Researcher: The target is a PH domain-containing protein from Eupercaria, possibly just one domain of it: MSKLDEHGKWRKHWFVLCDTSLRYYRDIEAEELNDLDGEIDLASCVNVSDCEVEKNYGLQIQTKRAVFTLSAMTSRIQRNWVKLLKQAIQYNLQ

The starting nanobody, numbered sequentially along its chain, is: QVQLVESGGGLAKPGGSLRLSCVATGTFDSIKTGGWYRQAPGKDRELVAEITSGGSTNYADSVKGRFTISRDDAKNAVYLQMSDLKSEDTAVYYCNIVAVFIGDDYKVERNYWGQGTRVTVSS

Predicted structure:
Amino acid sequence: MSKLDEHGKWRKHWFVLCDTSLRYYRDIEAEELNDLDGEIDLASCVNVSDCEVEKNYGLQIQTKRAVFTLSAMTSRIQRNWVKLLKQAIQYNLQ
Amino acid sequence: QVQLVESGGGLAKPGGSLRLSCVATGTFDSIKTGGWYRQAPGKDRELVAEITSGGSTNYADSVKGRFTISRDDAKNAVYLQMSDLKSEDTAVYYCNIVAVFIGDDYKVERNYWGQGTRVTVSS
């Protein structure tokens, strides 16, 4: 998937969904070296939804402090990610 | 989706040995990290040993040189060989597995916990 950065530019990342965070890396090799590009705290997430983006299939992760916009190349990948993230948020609402 | 089956606990004498086994079943791609935690009555759960997919291990100071963690990826199993057992090793031992699920452009890592197996060391 790709993520919209703070400058409005799409950046491709390798995403790893953990119990309490969504971590993203430049690629799989960066993950093996634990060289994070960034992290979204799922404990602070309040909603995940699909959204319209100029190309591909968008989704938004709403946290208490920020909204993160992601895009997937296919609608199947986008729906899978929305489902996975909704499940992860539910684990963290304990 | 993933179930952990723990075995090998029970009663031991001081200086004795036990081998704990934890087998992960269900649908997942691999085990990232396996580990054993323990909880004695009235205490918090504490890390005993953990092992990564690369084979790196980490042990609590109280068990170093006495306990050995290992894994068998063909069986999706994590083992704890406990030797030179002491009364302070008495606790309920919990297996922890971080299971990896790989999709198209993503990875999911989820923690799973066993129900616990009791180890009692008494003279």

Modeller: All structures and outcomes here are computed predictions, not experimental measurements.

Researcher: What happens with R110W, in the binder's CDR3 loop?

Modeller: It is favored by the calculation and becomes the current lead. The arginine rests against only target Y91, whereas tryptophan also reaches C18, D19 and A88, and neighbouring binder N111 settles against D19. The broad indole ring probably suits this largely nonpolar patch between a strand and a helix.

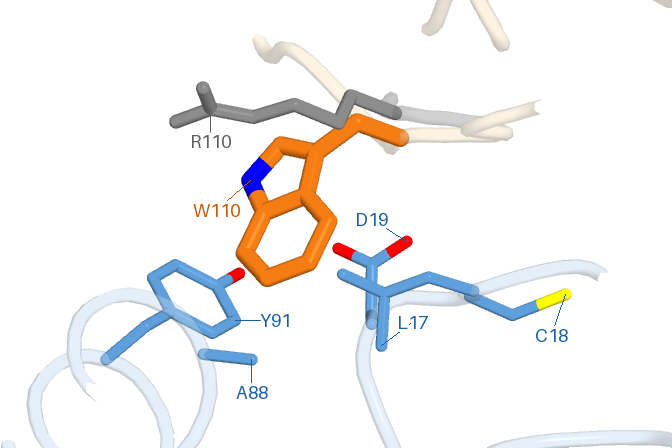
R110W, with the old side chain in gray, the new in orange, and target L17, C18, D19, A88 and Y91 in blue. Here and below, any dashes link polar atoms that lie close in one sampled model; some don't hold up in repeat predictions, and the text doesn't count them.

Researcher: With W110 in place, what does D104E do in the same loop?

Modeller: The prediction is essentially unchanged, so D104 stays. Glutamate keeps the negative charge and adds a methylene group, but neither side chain holds a steady contact with the target in this design.

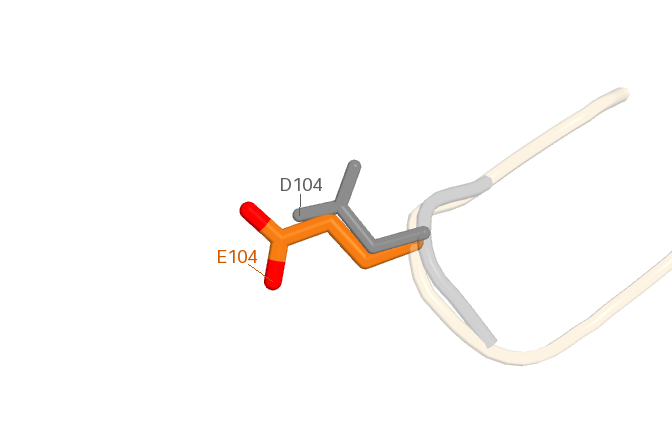
D104E, with no target residue near enough to be drawn.

Researcher: And K107I together with V108I?

Modeller: The pair comes out behind in the prediction and is dropped. Binder K107 lies against target W14, V16 and E31, forming a salt bridge with E31. Isoleucine keeps only W14 and the backbone hydrogen bond to target L17. At binder 108, either residue touches target L17 and L84. Losing the lysine's contacts is the likelier cause, though this round doesn't separate the replacements.

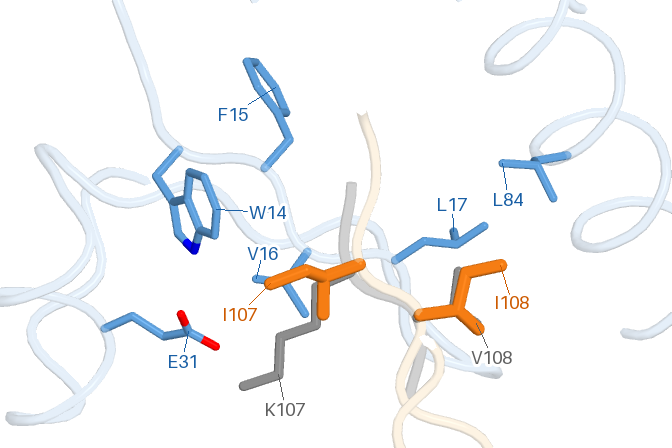
K107I and V108I beside target W14, F15, V16, L17, E31 and L84.

Researcher: How does D105I fare?

Modeller: It is expected to reduce affinity, so aspartate stays. Both residues touch target I77, but binder V108 loses its contact with target L84. A branched, nonpolar side chain here may shift the loop without gaining a new partner.

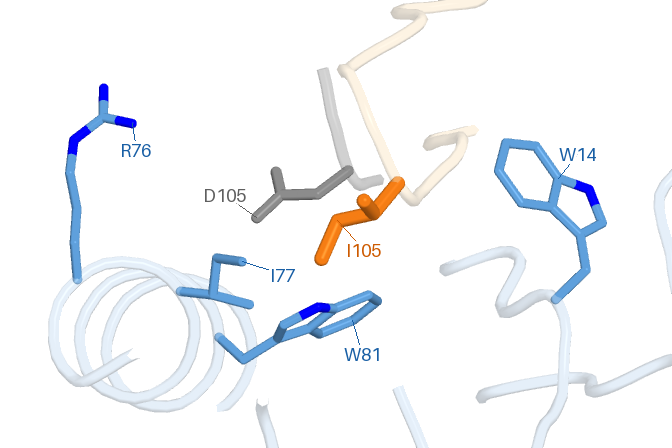
D105I near target W14, R76, I77 and W81.

Researcher: What about D105L with Y106G?

Modeller: That combination is strongly disfavored by the calculation and is discarded. In the current lead, D105 touches target I77, and Y106 lies against W81 and L84 on the same target helix. The variant can't be placed reliably on the target, so its contacts are unknown. Glycine removes the ring and loosens the backbone, which could matter, but leucine may share the blame.

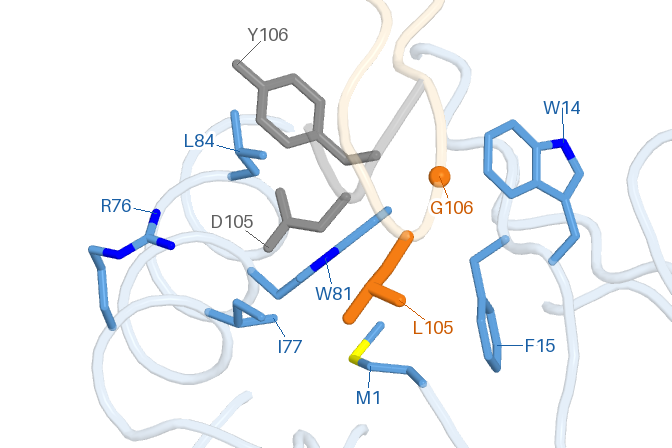
D105L and Y106G, with target residues including I77, W81 and L84.

Researcher: And Y106F by itself?

Modeller: It is about level by the score, and Y106 remains. Phenylalanine meets target W81 and L84 just as tyrosine does, suggesting that the hydroxyl adds little on this hydrophobic surface.

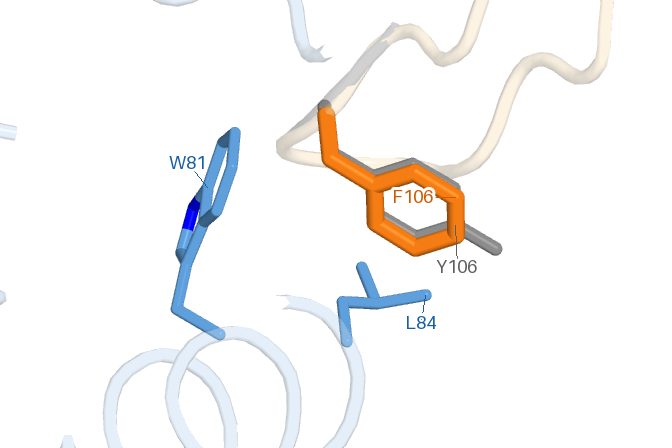
Y106F beside target W81 and L84.

Researcher: What does Y106V give?

Modeller: This design is predicted to bind more tightly and becomes the current lead. Valine keeps the contact with target W81, although both it and binder V108 lose target L84. Meanwhile, the backbone of binder D105 gains a hydrogen bond to W81. Replacing the ring may let the loop sit more favorably against the helix.

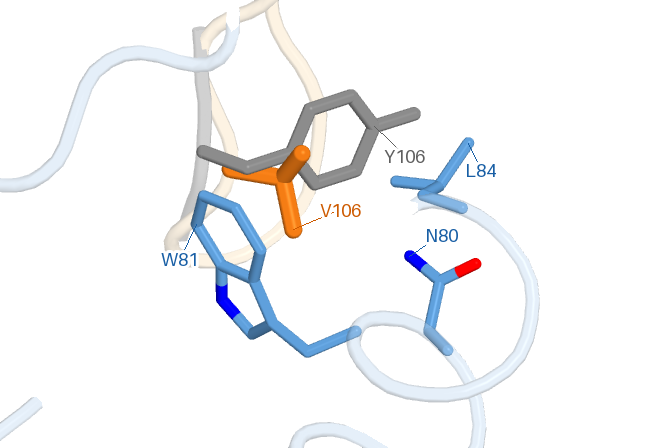
Y106V beside target N80, W81 and L84.

Researcher: With V106 carried forward, what about the reversal W110R?

Modeller: It is inferior by the score, so tryptophan stays. Where the indole covers target C18, D19, A88 and Y91, arginine only grazes D19, and binder N111 no longer nestles against that residue. The ring's advantage therefore appears to hold with either tyrosine or valine at binder 106.

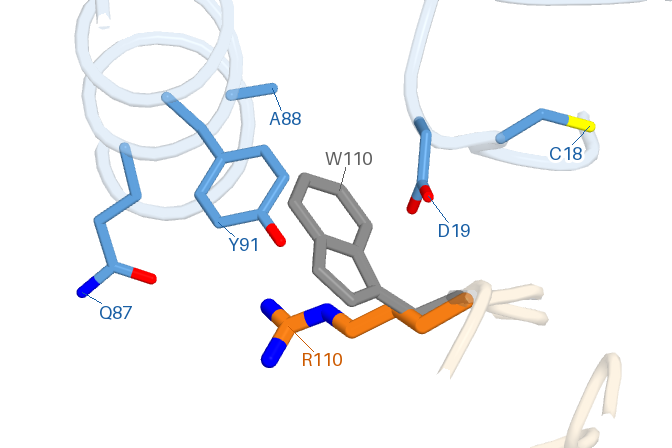
W110R near target C18, D19, Q87, A88 and Y91.

Researcher: How does the round with D104G go?

Modeller: It comes out behind in the prediction and isn't kept. Binder D104 now brushes target R76 and I77, while glycine has no lasting contact. The hydrogen bond from binder D105 to target W81 also disappears, so the added flexibility may unsettle the neighbouring backbone.

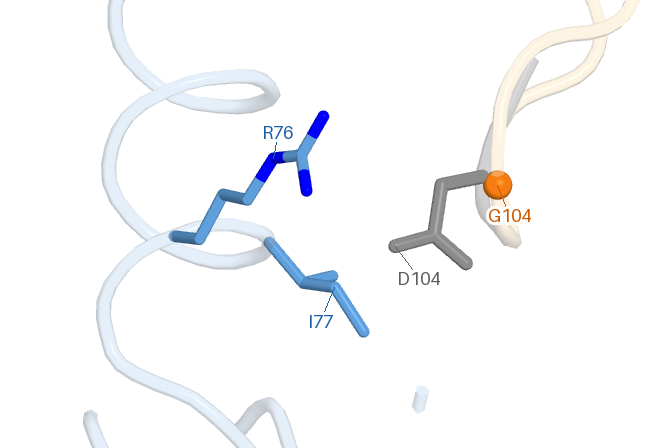
D104G near target R76 and I77.

Researcher: What is the effect of W110V?

Modeller: It is expected to reduce affinity sharply, and W110 is retained. Valine keeps none of tryptophan's contacts. Binder D105 also loses target I77 and W81, and binder N111 loses its backbone hydrogen bond to target D19, though binder K107 gains one to target F15. Being hydrophobic seems insufficient here, as valine is probably too short to span the patch.

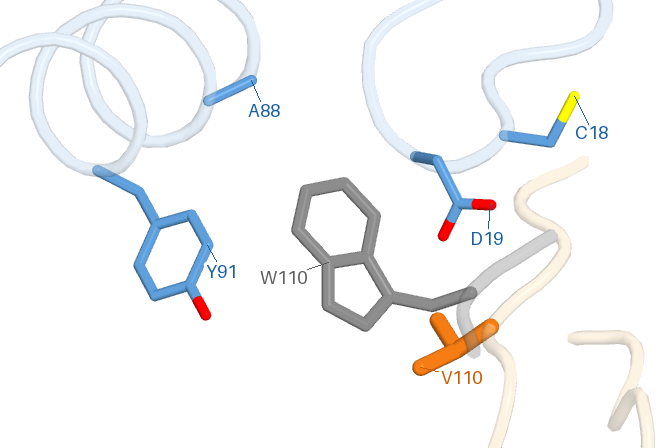
W110V near target C18, D19, A88 and Y91.

Researcher: And D105Y combined with V106P?

Modeller: Together they are far inferior by the score, and neither is kept. Proline still touches target W81, but tyrosine only skims I77, N80 and W81, giving up aspartate's firmer I77 contact and the backbone hydrogen bond to W81. Proline's rigidity, tyrosine's bulk or both may distort the loop.

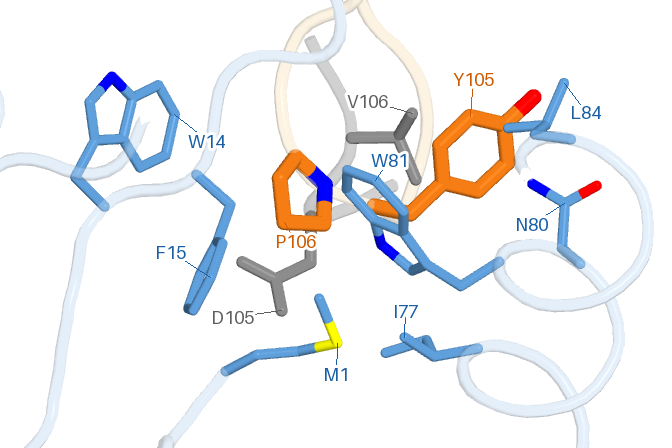
D105Y and V106P, with target residues including I77, N80 and W81.

Researcher: What happens with N111L, further along CDR3?

Modeller: The variant is predicted to bind more weakly, so N111 stays. Asparagine sits against target D19 and hydrogen-bonds to it through both backbone and side chain. Leucine has no polar side-chain group and makes only glancing contact with target D19 and Y91. A new backbone hydrogen bond from binder E109 to D19 apparently doesn't compensate.

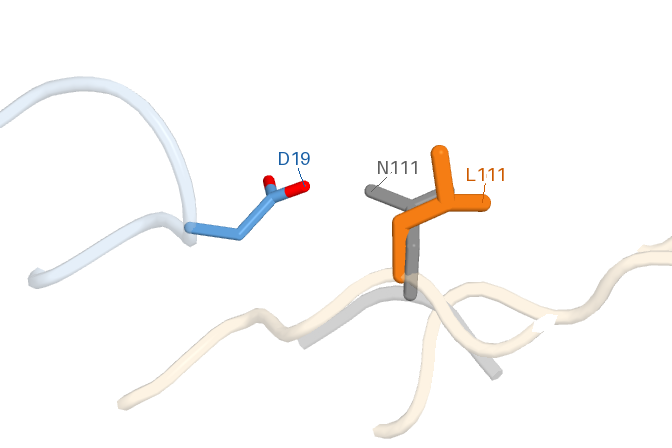
N111L beside target D19.

Researcher: What about D104E with V106M?

Modeller: The pair is expected to enhance affinity, and both join the current lead. Where aspartate only brushed the target helix, E104 forms a salt bridge with R76 and rests on I77. Binder M106 extends valine's contact with target W81 to N80 and L84. Longer, flexible side chains plausibly reach the helix better. D104E alone made no difference alongside Y106, so its value may depend on its neighbours, and the credit can't be divided with certainty.

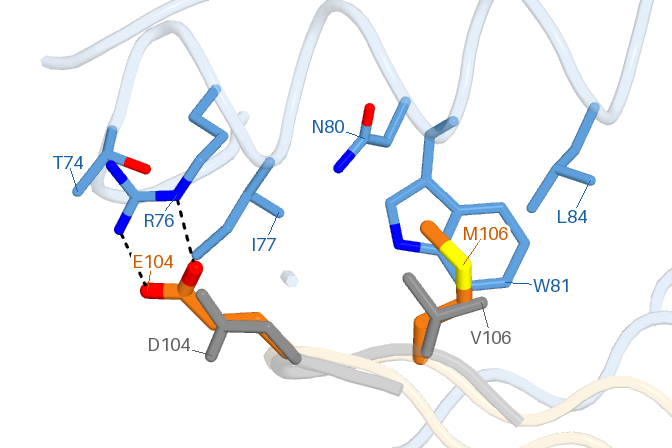
D104E and V106M beside target T74, R76, I77, N80, W81 and L84.

Researcher: From that design, how does V108M do?

Modeller: It is disfavored by the calculation, leaving V108 in place. Both side chains touch target L17, so the contacts don't explain the difference. Valine's preference for an extended backbone might help beside the target strand.

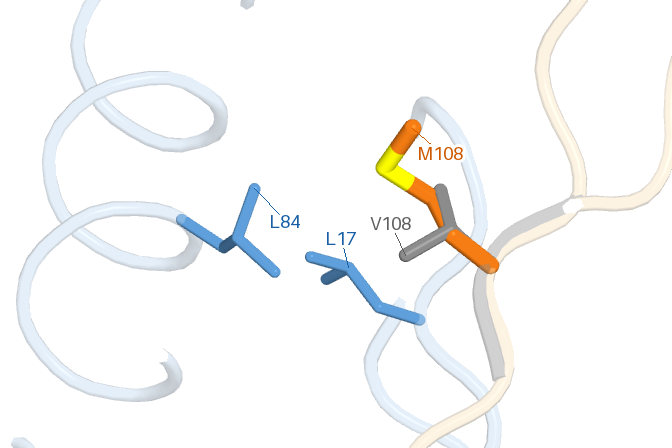
V108M near target L17 and L84.

Researcher: And the replacement E104Y?

Modeller: It comes out far behind in the prediction and is set aside. Tyrosine loses the salt bridge to target R76 and the contact with I77, finding no stable partner. Binder D105 also lets go of target I77 and W81, and binder M106 of target N80, while binder K107 gains a backbone hydrogen bond to target F15. The glutamate may anchor this stretch to the helix.

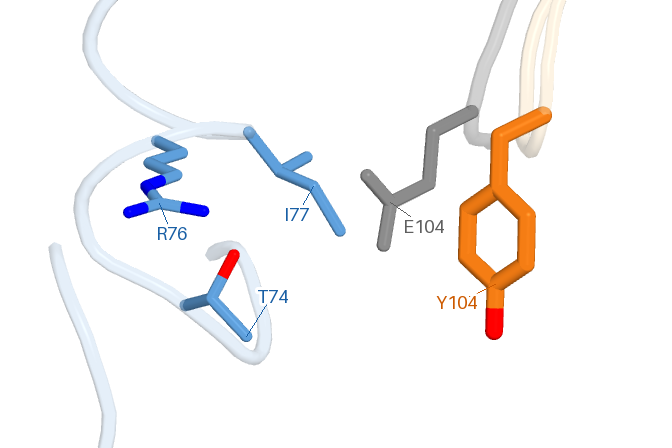
E104Y near target T74, R76 and I77.

Researcher: What does E104I with E109R do?

Modeller: That design is predicted to bind much more weakly, so both glutamates stay. Isoleucine keeps target I77 but cannot pair with R76. At binder 109, arginine retains target V16 and the backbone bond to L17, adds C18, and turns a like-charge approach to target E31 into a salt bridge. However, it also comes close to the target's positive R23. That repulsion, the lost R76 bridge or both could outweigh the gains.

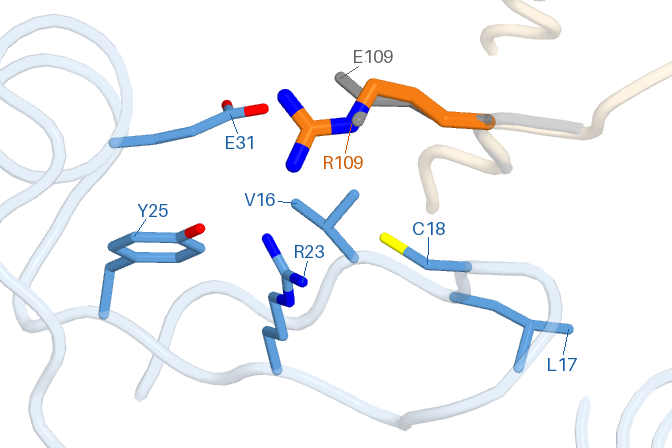
E109R beside target V16, L17, C18, R23, Y25 and E31.

Researcher: How does K107R fare?

Modeller: The calculation strongly disfavors it, and lysine stays. Arginine keeps target W14, V16, the L17 backbone bond and the E31 salt bridge, though it no longer lies snugly against E31. It adds a backbone bond to target F15, and binder E109 reaches target C18. Yet binder D105 loses target I77 and W81, and binder M106 loses target N80. The larger charged group may draw the loop toward the strand at the helix's expense.

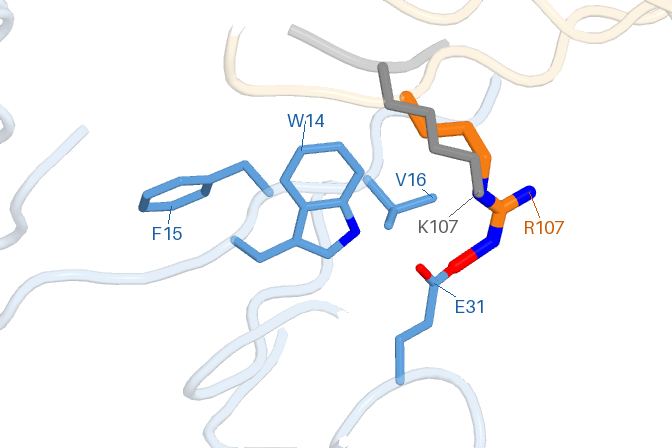
K107R beside target W14, F15, V16 and E31.

Researcher: Which design is best overall?

Modeller: The one carrying D104E, Y106M and R110W, which comes out far ahead of the start and has a confidently predicted interface: QVQLVESGGGLAKPGGSLRLSCVATGTFDSIKTGGWYRQAPGKDRELVAEITSGGSTNYADSVKGRFTISRDDAKNAVYLQMSDLKSEDTAVYYCNIVAVFIGEDMKVEWNYWGQGTRVTVSS

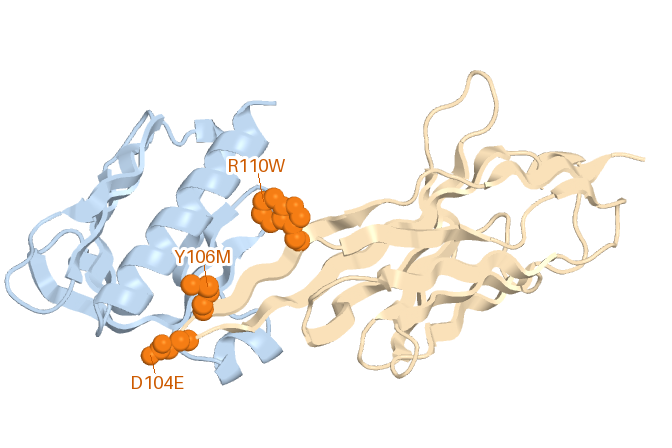
The whole final complex, with the target pale blue, the binder pale orange, and the changed side chains E104, M106 and W110 as orange spheres.

Researcher: So what does this target want from a binder?

Modeller: The predictions favor a CDR3 whose residues 104 to 111 pair with the target's strand at L17 while also holding its helix. On the helix side, they favor glutamate at binder 104 for target R76, aspartate at 105 beside target I77 and W81, and a nonaromatic hydrophobic residue at 106, best as methionine alongside E104. Along the strand, they favor lysine at 107 for target E31 and valine at 108, with 107 and 109 supplying backbone hydrogen bonds. Beyond that, tryptophan at 110 covers target C18, A88 and Y91, and asparagine at 111 hydrogen-bonds to target D19.

They disfavor valine or arginine at 110, leucine at 111, methionine at 108, arginine at 107, isoleucine at 105, and glycine or tyrosine at 104. Glycine and proline at 106 are suspect, though seen only in paired replacements. In these predictions, extra strand contacts don't make up for losing hold of the helix.